# A nanobody against a clostridial sigma-28 factor

A tyrosine at the end of a helix stood out in this site on the RNA polymerase sigma-28 factor from Clostridia, its ring lying among leucines, methionines and charged side chains. All structures and effects on binding described here were computed by a model, and none was measured.

Target sequence: MSIYDPIGMDKEGNEISLIDVLGSNEEDISIRVENASEQKALLELVKKLTKREKMVLQLRYGLMNSPKRTQREIAKVLEISRSYVSRIEKKAIQKLMEEMKRIDPK

Starting nanobody: QVQLVESGGGLVRPGGSLRLSCAASGSISNLLFSGWYRQAPGKQRELVARILKDDFTYYADSVKGRFTISRDNAKNAVYLQMNSLKPEDTAVYYCNALDIGQGFTLYWGQGTQVTVSS

Computed backbone of the complex, before any changes:
């Protein structure tokens, strides 16, 4: 079963796939901080990620109460190579680091 | 569950040096950054130094050339070497770390006092 296969429809009649359920938006990435200003900064970091990057991070780190998955398992779910999963993960982390460099206070 | 513990603070004369350590107790999976902040009495907490996963470092202008942040991944520890200390460096120093392997959790330490005075 591919994560891109239709699994149903929303109330407006659009097809829904597993990828749409697992990690299509920012609230699917758990962010736990005590300070509202750091939480806002981290939410802005997540906004720089593509939908696929967010989903790889979610699956890699076991978000939404699921166990962490290996890059190989993620590759099977996404129907792409393990090396491509590795590149997506690295790119996501790189984007987060680049945004931190941009938002450091002066 | 992770706890950060700072150590190495104390009383030092102007021009002296201190080395702060921040050790994690517990499992850390994937840190995006670690950093040091300070808060002087009556002031807002300010970023002093940060080290990213790729070893890029940031320093506040007030400490550039005097402070050095470093990391030992084998020990899960972050350090702040503070040289040429000035009275205006007096503050409680806090470390933090963002673990993206724990749902983007930002951990804070409890703080260690640094006092620079005659």
């Amino acid at each position: 079963m591919s994560i891109y296969d239709p699994i149903g429809m929303d109330k407006e009649g659009n097809e829904i796939s597993l990828i749409d359920v697992l990690g299509s938006n920012e609230e699917d990435i758990s962010i736990r901080v005590e300070n509202a200003s750091e939480q806002k900064a981290l939410l802005e970091l997540v906004k720089k990620l593509t939908k696929r990057e967010k989903m790889v991070l979610q699956l890699r780190y076991g978000l939404m109460n699921s166990p962490k998955r290996t890059q190989r398992e993620i590759a099977k779910v996404l129907e792409i190579s393990r090396s491509y999963v590795s590149r997506i993960e690295k790119k996501a982390i790189q984007k987060l680091m680049e945004e931190m460099k941009r938002i450091d206070p002066k | 569950q992770v706890q950060l513990v700072e150590s190495g603070g104390g009383l030092v004369r102007p021009g002296g040096s201190l080395r702060l350590s921040c050790a994690a107790s517990g499992s850390i999976s994937n840190l995006l950054f670690s950093g040091w902040y300070r808060q002087a009495p009556g002031k807002q907490r300010e970023l002093v130094a940060r080290i990213l996963k790729d070893d890029f470092t940031y320093y506040a202008d007030s400490v550039k050339g005097r402070f050095t942040i470093s990391r030992d991944n084998a020990k899960n520890a972050v350090y702040l070497q503070m040289n040429s200390l000035k009275p205006e460096d007096t503050a409680v120093y806090y470390c933090n770390a963002l673990d993206i392997g724990q749902g983007f959790t930002l951990y804070w330490g409890q703080g260690t006092q640094v006092t620079v005075s005659s």

Numbering is sequential along each chain, with no antibody scheme, and residues belong to the nanobody unless marked as the target's. At the start, CDR1 lay against target Y61, L96, M97 and M100, CDR2 covered the stretch from target I93 to P105, and CDR3 reached target L42, Y61 and K68. Each design was compared with the reference, the best design up to that point.

## F56Y and G101E

The pair F56Y and G101E was far superior to the starting nanobody by the score. In CDR2, Y56 rested against target K101 as the phenylalanine had. In CDR3, G101 had offered only a backbone hydrogen bond to target K68. Glutamate kept that bond, added a salt bridge to the same lysine and leaned on target Y61. Framework Y37 also gained a hydrogen bond to target E38. The new charge pair was a plausible source of the gain, although neither edit was tested alone. This design became the reference.

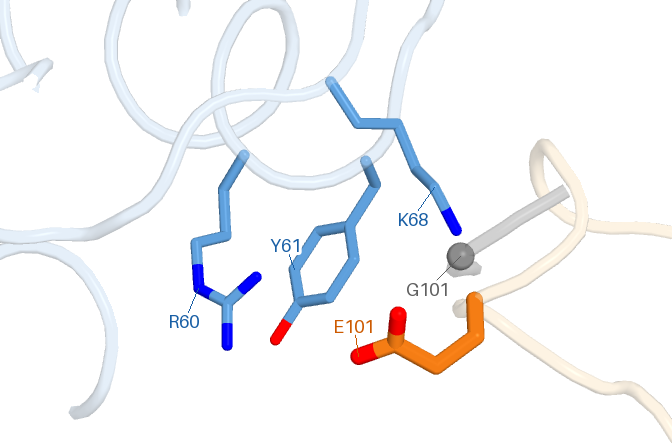
G101E near target R60, Y61 and K68, with the old side chain gray, the new one orange and target residues blue. In every panel, a dashed line is a polar contact in that particular model; a bond that most other predictions lack is treated as absent in the text.

## K53M

K53M made the nanobody less likely to bind, by the model. Both side chains at this CDR2 position only grazed target I93 and M97, so the more hydrophobic methionine found no extra packing. Elsewhere, L32 lost contact with target M97, and F104 lost a backbone hydrogen bond to target Q39. The local contacts did not explain the decline, and the edit was dropped.

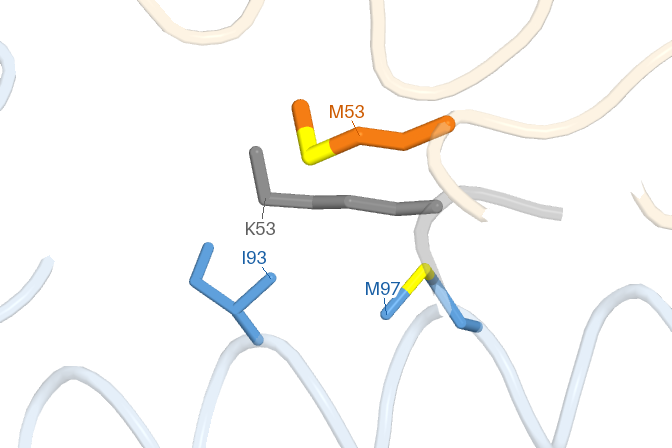
K53M beside target I93 and M97.

## D54Q and Y58L

Together, D54Q and Y58L were computed to be strongly unfavorable. D54 had lain against target M97 and formed a salt bridge with target K101, while Y58 had covered target D104 and P105 and hydrogen-bonded to the proline's backbone. The model could not place the variant reliably. Glutamine lacks the charge and leucine the hydroxyl, so either CDR2 edit could have been responsible. Neither was kept.

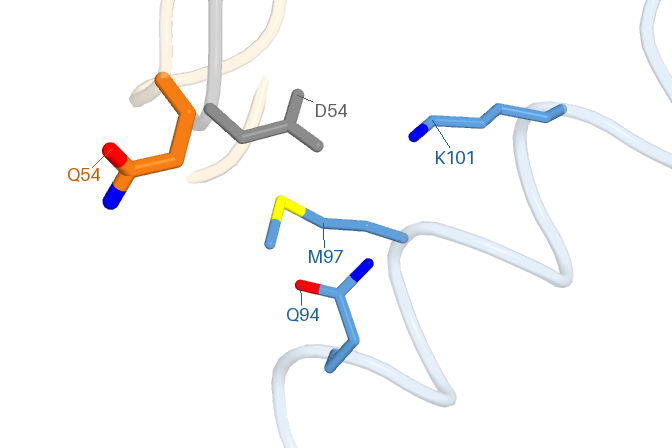
D54Q with target Q94, M97 and K101, the variant overlaid on the earlier pose.

## L52F and K53M

Combining L52F with K53M left the design about level with the reference by the score. F52 met the same target residues as the leucine, M97, M100 and K101, and M53 remained peripheral. As the pose shifted, F104 gained contact with target Y61, but R50 left target M100 and E101 lost its salt bridge to target K68. These changes may have offset one another. The reference stayed.

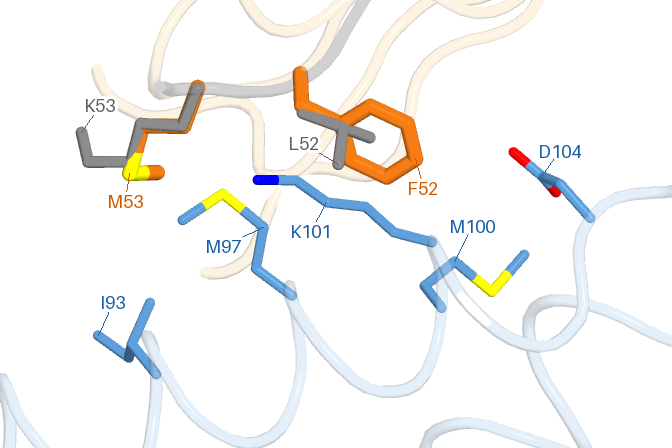
L52F and K53M with target I93, M97, M100, K101 and D104, the old binder overlaid on the new pose.

## L31F and G103A

With L31F and G103A, the nanobody was more likely to bind, by the model. Position 31 in CDR1 made no steady target contact with either side chain. In CDR3, glycine had brushed target Y61 and L63, and alanine brushed target L63 and the target's N-terminus. The pose moved, bringing F104 against target Y61 and giving L106 a backbone hydrogen bond to target M1, while some contacts with target E38 and L42 disappeared. Any benefit was probably indirect, perhaps through loop shape. Both edits entered the reference.

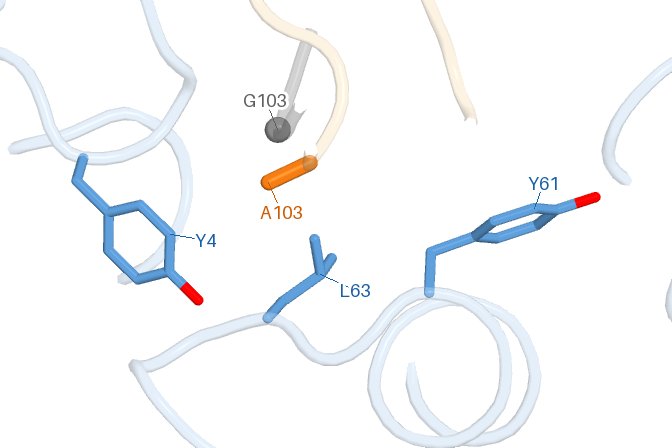
G103A near target Y4, Y61 and L63.

## L52F, K53M and Y58S

The CDR2 combination L52F, K53M and Y58S was computed to be favorable. F52 again covered target M97, M100 and K101, while M53 touched M97 more lightly than the lysine had. Y58 had rested on target D104 and P105, whereas the small serine hydrogen-bonded to the aspartate. In the shifted pose, R50 also lay against target D104, and framework L47 and K64 reached target P105 and K106, respectively.

Because L52F with K53M had been neutral, serine was the likeliest contributor, though that earlier comparison used a different reference. All three edits were carried forward.

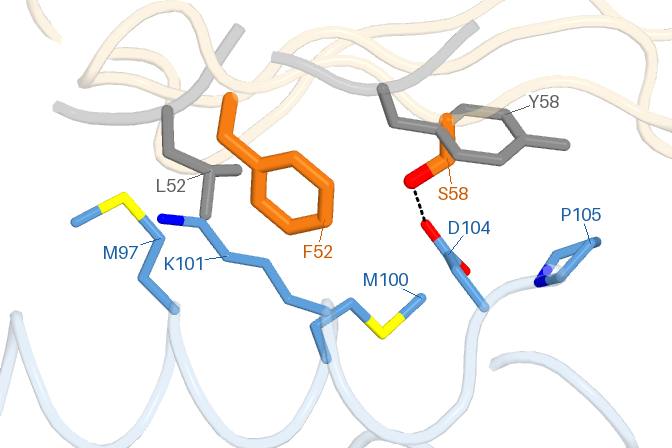
L52F and Y58S with target M97, M100, K101, D104 and P105.

## F104W

F104W was inferior by the score. The CDR3 phenylalanine had sat in a hydrophobic pocket among target L57, Y61 and L96. Tryptophan kept those neighbors and reached target I3, L63 and I93 as well, but the pose shifted. The larger ring may have fitted less comfortably despite touching more of the target. F104 was retained.

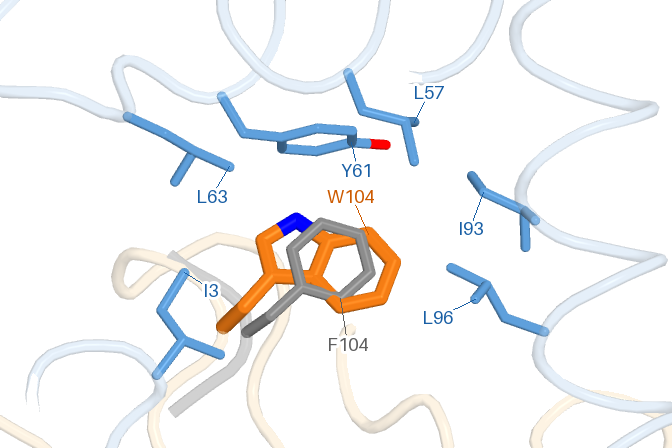
F104W among target I3, L57, Y61, L63, I93 and L96.

## A103L

A103L left the nanobody much less likely to bind, by the model. Alanine had skimmed target Y61 and L63, and leucine only skimmed Y61 in an altered pose. These slight contacts did not account for so large a loss. Since glycine and alanine had both been tolerated, the loop may have needed a small residue beside F104. Alanine stayed.

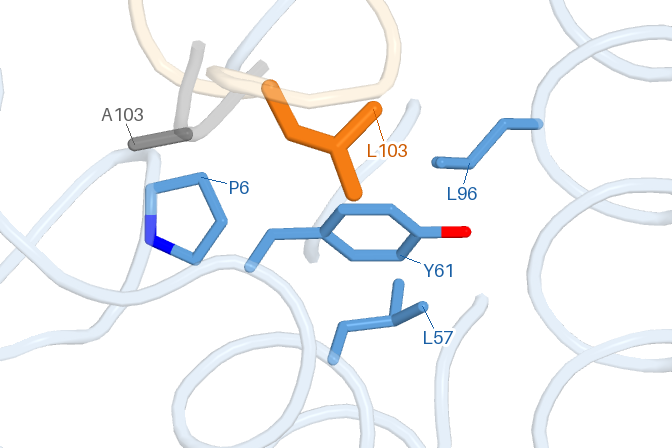
A103L with target P6, L57, Y61 and L96, the old binder overlaid on the new pose.

## R50Y, Y56F and I100P

The edits R50Y, Y56F and I100P were computed to be highly unfavorable, and no dependable complex emerged. In CDR2, R50 had formed salt bridges with target E38 and D104, and Y56 had lain along target K101. In CDR3, I100 had touched target Y61. Tyrosine could not replace the arginine's charge, and proline may have distorted CDR3, but the effects could not be separated. All three were discarded.

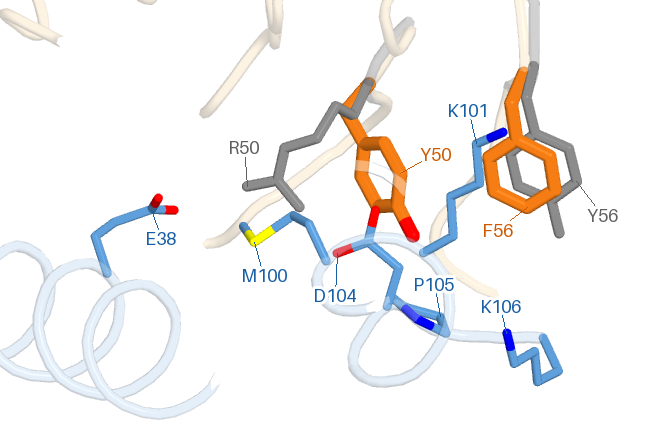
R50Y and Y56F with target E38, M100, K101, D104, P105 and K106, the variant overlaid on the earlier pose.

## I100V and E101S

I100V with E101S was inferior to the reference by the score. Valine preserved the isoleucine's contact with target Y61 and, in a shifted pose, also met target I93. Serine kept the backbone hydrogen bond to target K68 but lost the glutamate's salt bridge and its contact with Y61. This fitted a useful role for the acid at 101, without ruling out a cost from valine. The reference was unchanged.

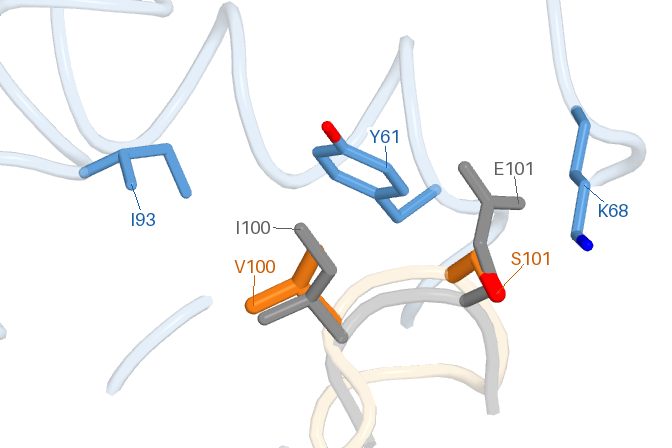
E101S and I100V near target Y61, K68 and I93.

## D54G

By the model, D54G made binding far less likely. The aspartate had touched target M97 and paired with target K101, although it also lay near the like charge of target E98. With glycine, the binding mode became uncertain. Losing the salt bridge and loosening CDR2 probably outweighed any relief from repulsion, in keeping with the earlier design containing D54Q. D54 remained.

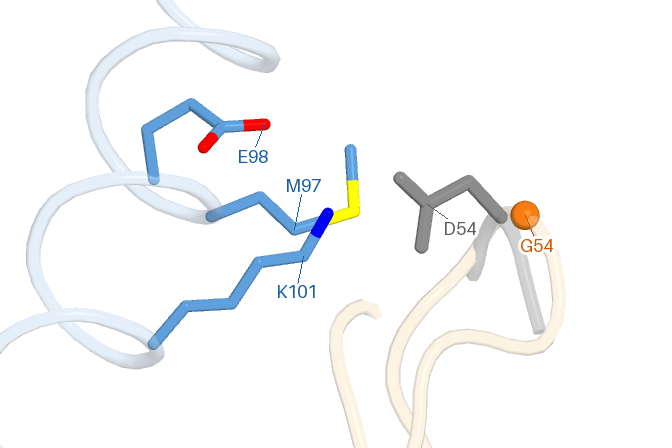
D54G with target M97, E98 and K101, the variant overlaid on the earlier pose.

## R50F

R50F was far inferior by the score. Arginine had bridged target E38 and D104, and the phenylalanine variant had no convincing pose. This single edit isolated position 50 and suggested that an uncharged ring could not stand in for a long cation between acidic residues. Arginine was kept.

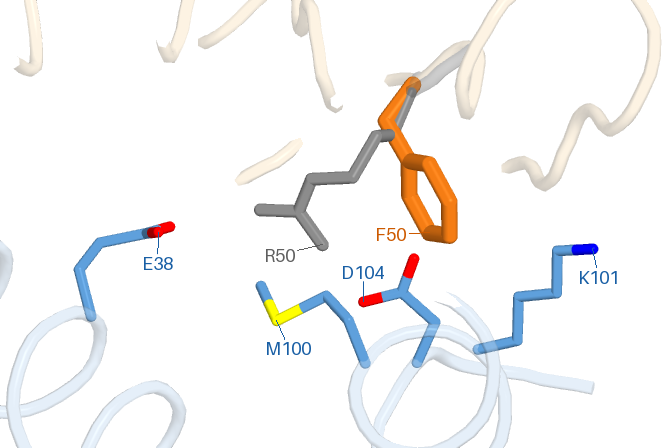
R50F with target E38, M100, K101 and D104, the variant overlaid on the earlier pose.

## L106W

L106W was computed to be favorable. The CDR3 leucine had simply rested against target E38. Tryptophan held that contact and added a hydrogen bond to the glutamate's backbone, as its ring NH allows. The pose adjusted so that F33 met target L45 and M97, F104 met target I93, and D54 no longer sat close to target E98. Both the new bond and the reseating may have helped. This design became the reference.

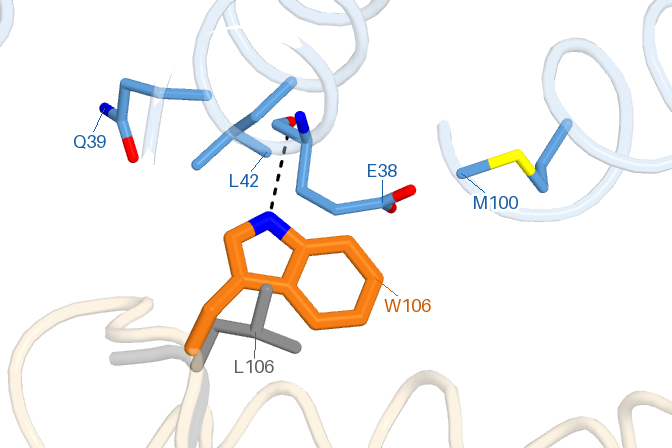
L106W beside target E38, Q39, L42 and M100.

## Y56R

With Y56R, the nanobody was much less likely to bind, by the model, and could not be positioned with confidence. The tyrosine ring had lain against target K101. Arginine removed that ring and presumably brought a positive charge close to the lysine, where it could also compete for D54. The edit was rejected.

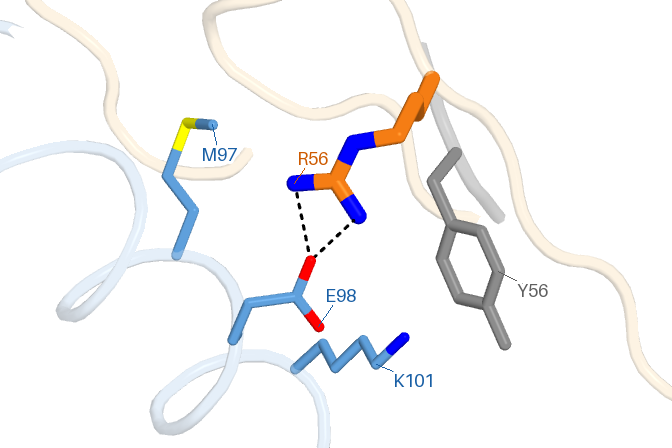
Y56R near target M97, E98 and K101.

## Y56F and F104I

Y56F paired with F104I was greatly inferior by the score, with no trustworthy pose. Y56 had contacted target K101, and F104 had nestled among target L57, Y61, L63, I93 and L96. Phenylalanine at 56 had been compatible with the starting complex, so the smaller, branched isoleucine underfilling the pocket was the likelier cause, though it was not isolated. Neither edit was adopted.

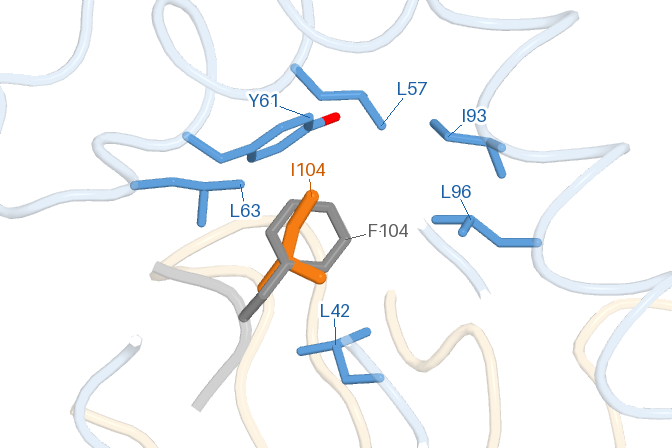
F104I among target L42, L57, Y61, L63, I93 and L96.

## L32V, R50N and Y56W

L32V, R50N and Y56W were together computed to be very unfavorable, leaving the complex poorly defined. L32 in CDR1 had touched target L96 and M97, R50 had contacted target M100 and paired with target D104, and Y56 had flanked target K101. Losing the arginine's charge may have been enough, as R50F suggested, so little could be concluded about the shorter valine or bulkier tryptophan. The reference stood.

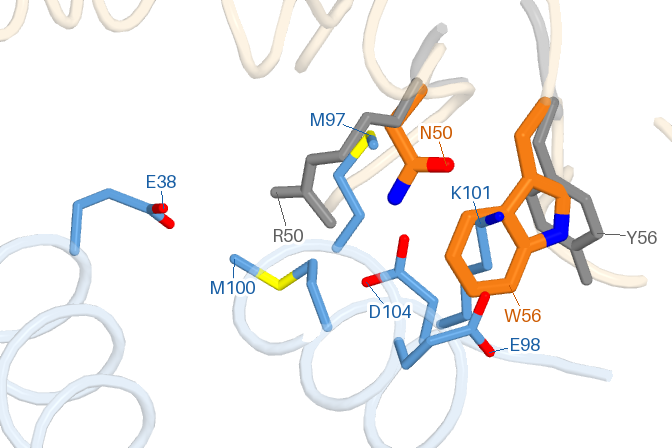
Y56W and R50N with target E38, M97, E98, M100, K101 and D104, the variant overlaid on the earlier pose.

## The resulting design

The best design was the reference established by L106W, which also carried L31F, L52F, K53M, F56Y, Y58S, G101E and G103A. It was far superior to the start by the score, and its interface was predicted with confidence.

Final nanobody: QVQLVESGGGLVRPGGSLRLSCAASGSISNFLFSGWYRQAPGKQRELVARIFMDDYTSYADSVKGRFTISRDNAKNAVYLQMNSLKPEDTAVYYCNALDIEQAFTWYWGQGTQVTVSS

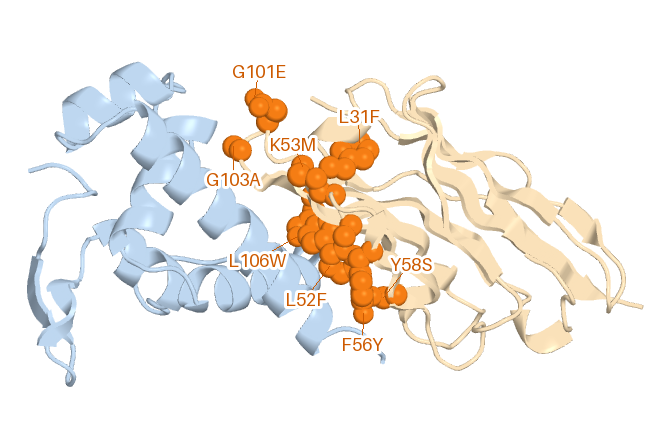
The final complex, with the target pale blue, the nanobody pale orange and side chains that differ from the start as orange spheres.

## What the target wants

The predictions favored a hydrophobic center bordered by complementary charges. Phenylalanine at 104 suited the pocket of target L57, Y61, L63, I93 and L96, while L32, F33 and F52 covered the neighboring surface around target M97 and M100. The clearest polar requirements were arginine at 50, facing target D104, and aspartate at 54, facing target K101. Tryptophan at 106 was favored against target E38. Glutamate at 101 for target K68, tyrosine at 56 for target K101 and serine at 58 for target D104 were also preferred, though each arrived alongside other edits.

The predictions argued against removing the charge at 50 or 54, placing a cation at 56, putting a bulky side chain at 103, or changing the size of the ring at 104. Added bulk helped at 106, where it brought a hydrogen bond, but touching more target residues did not by itself improve predicted binding.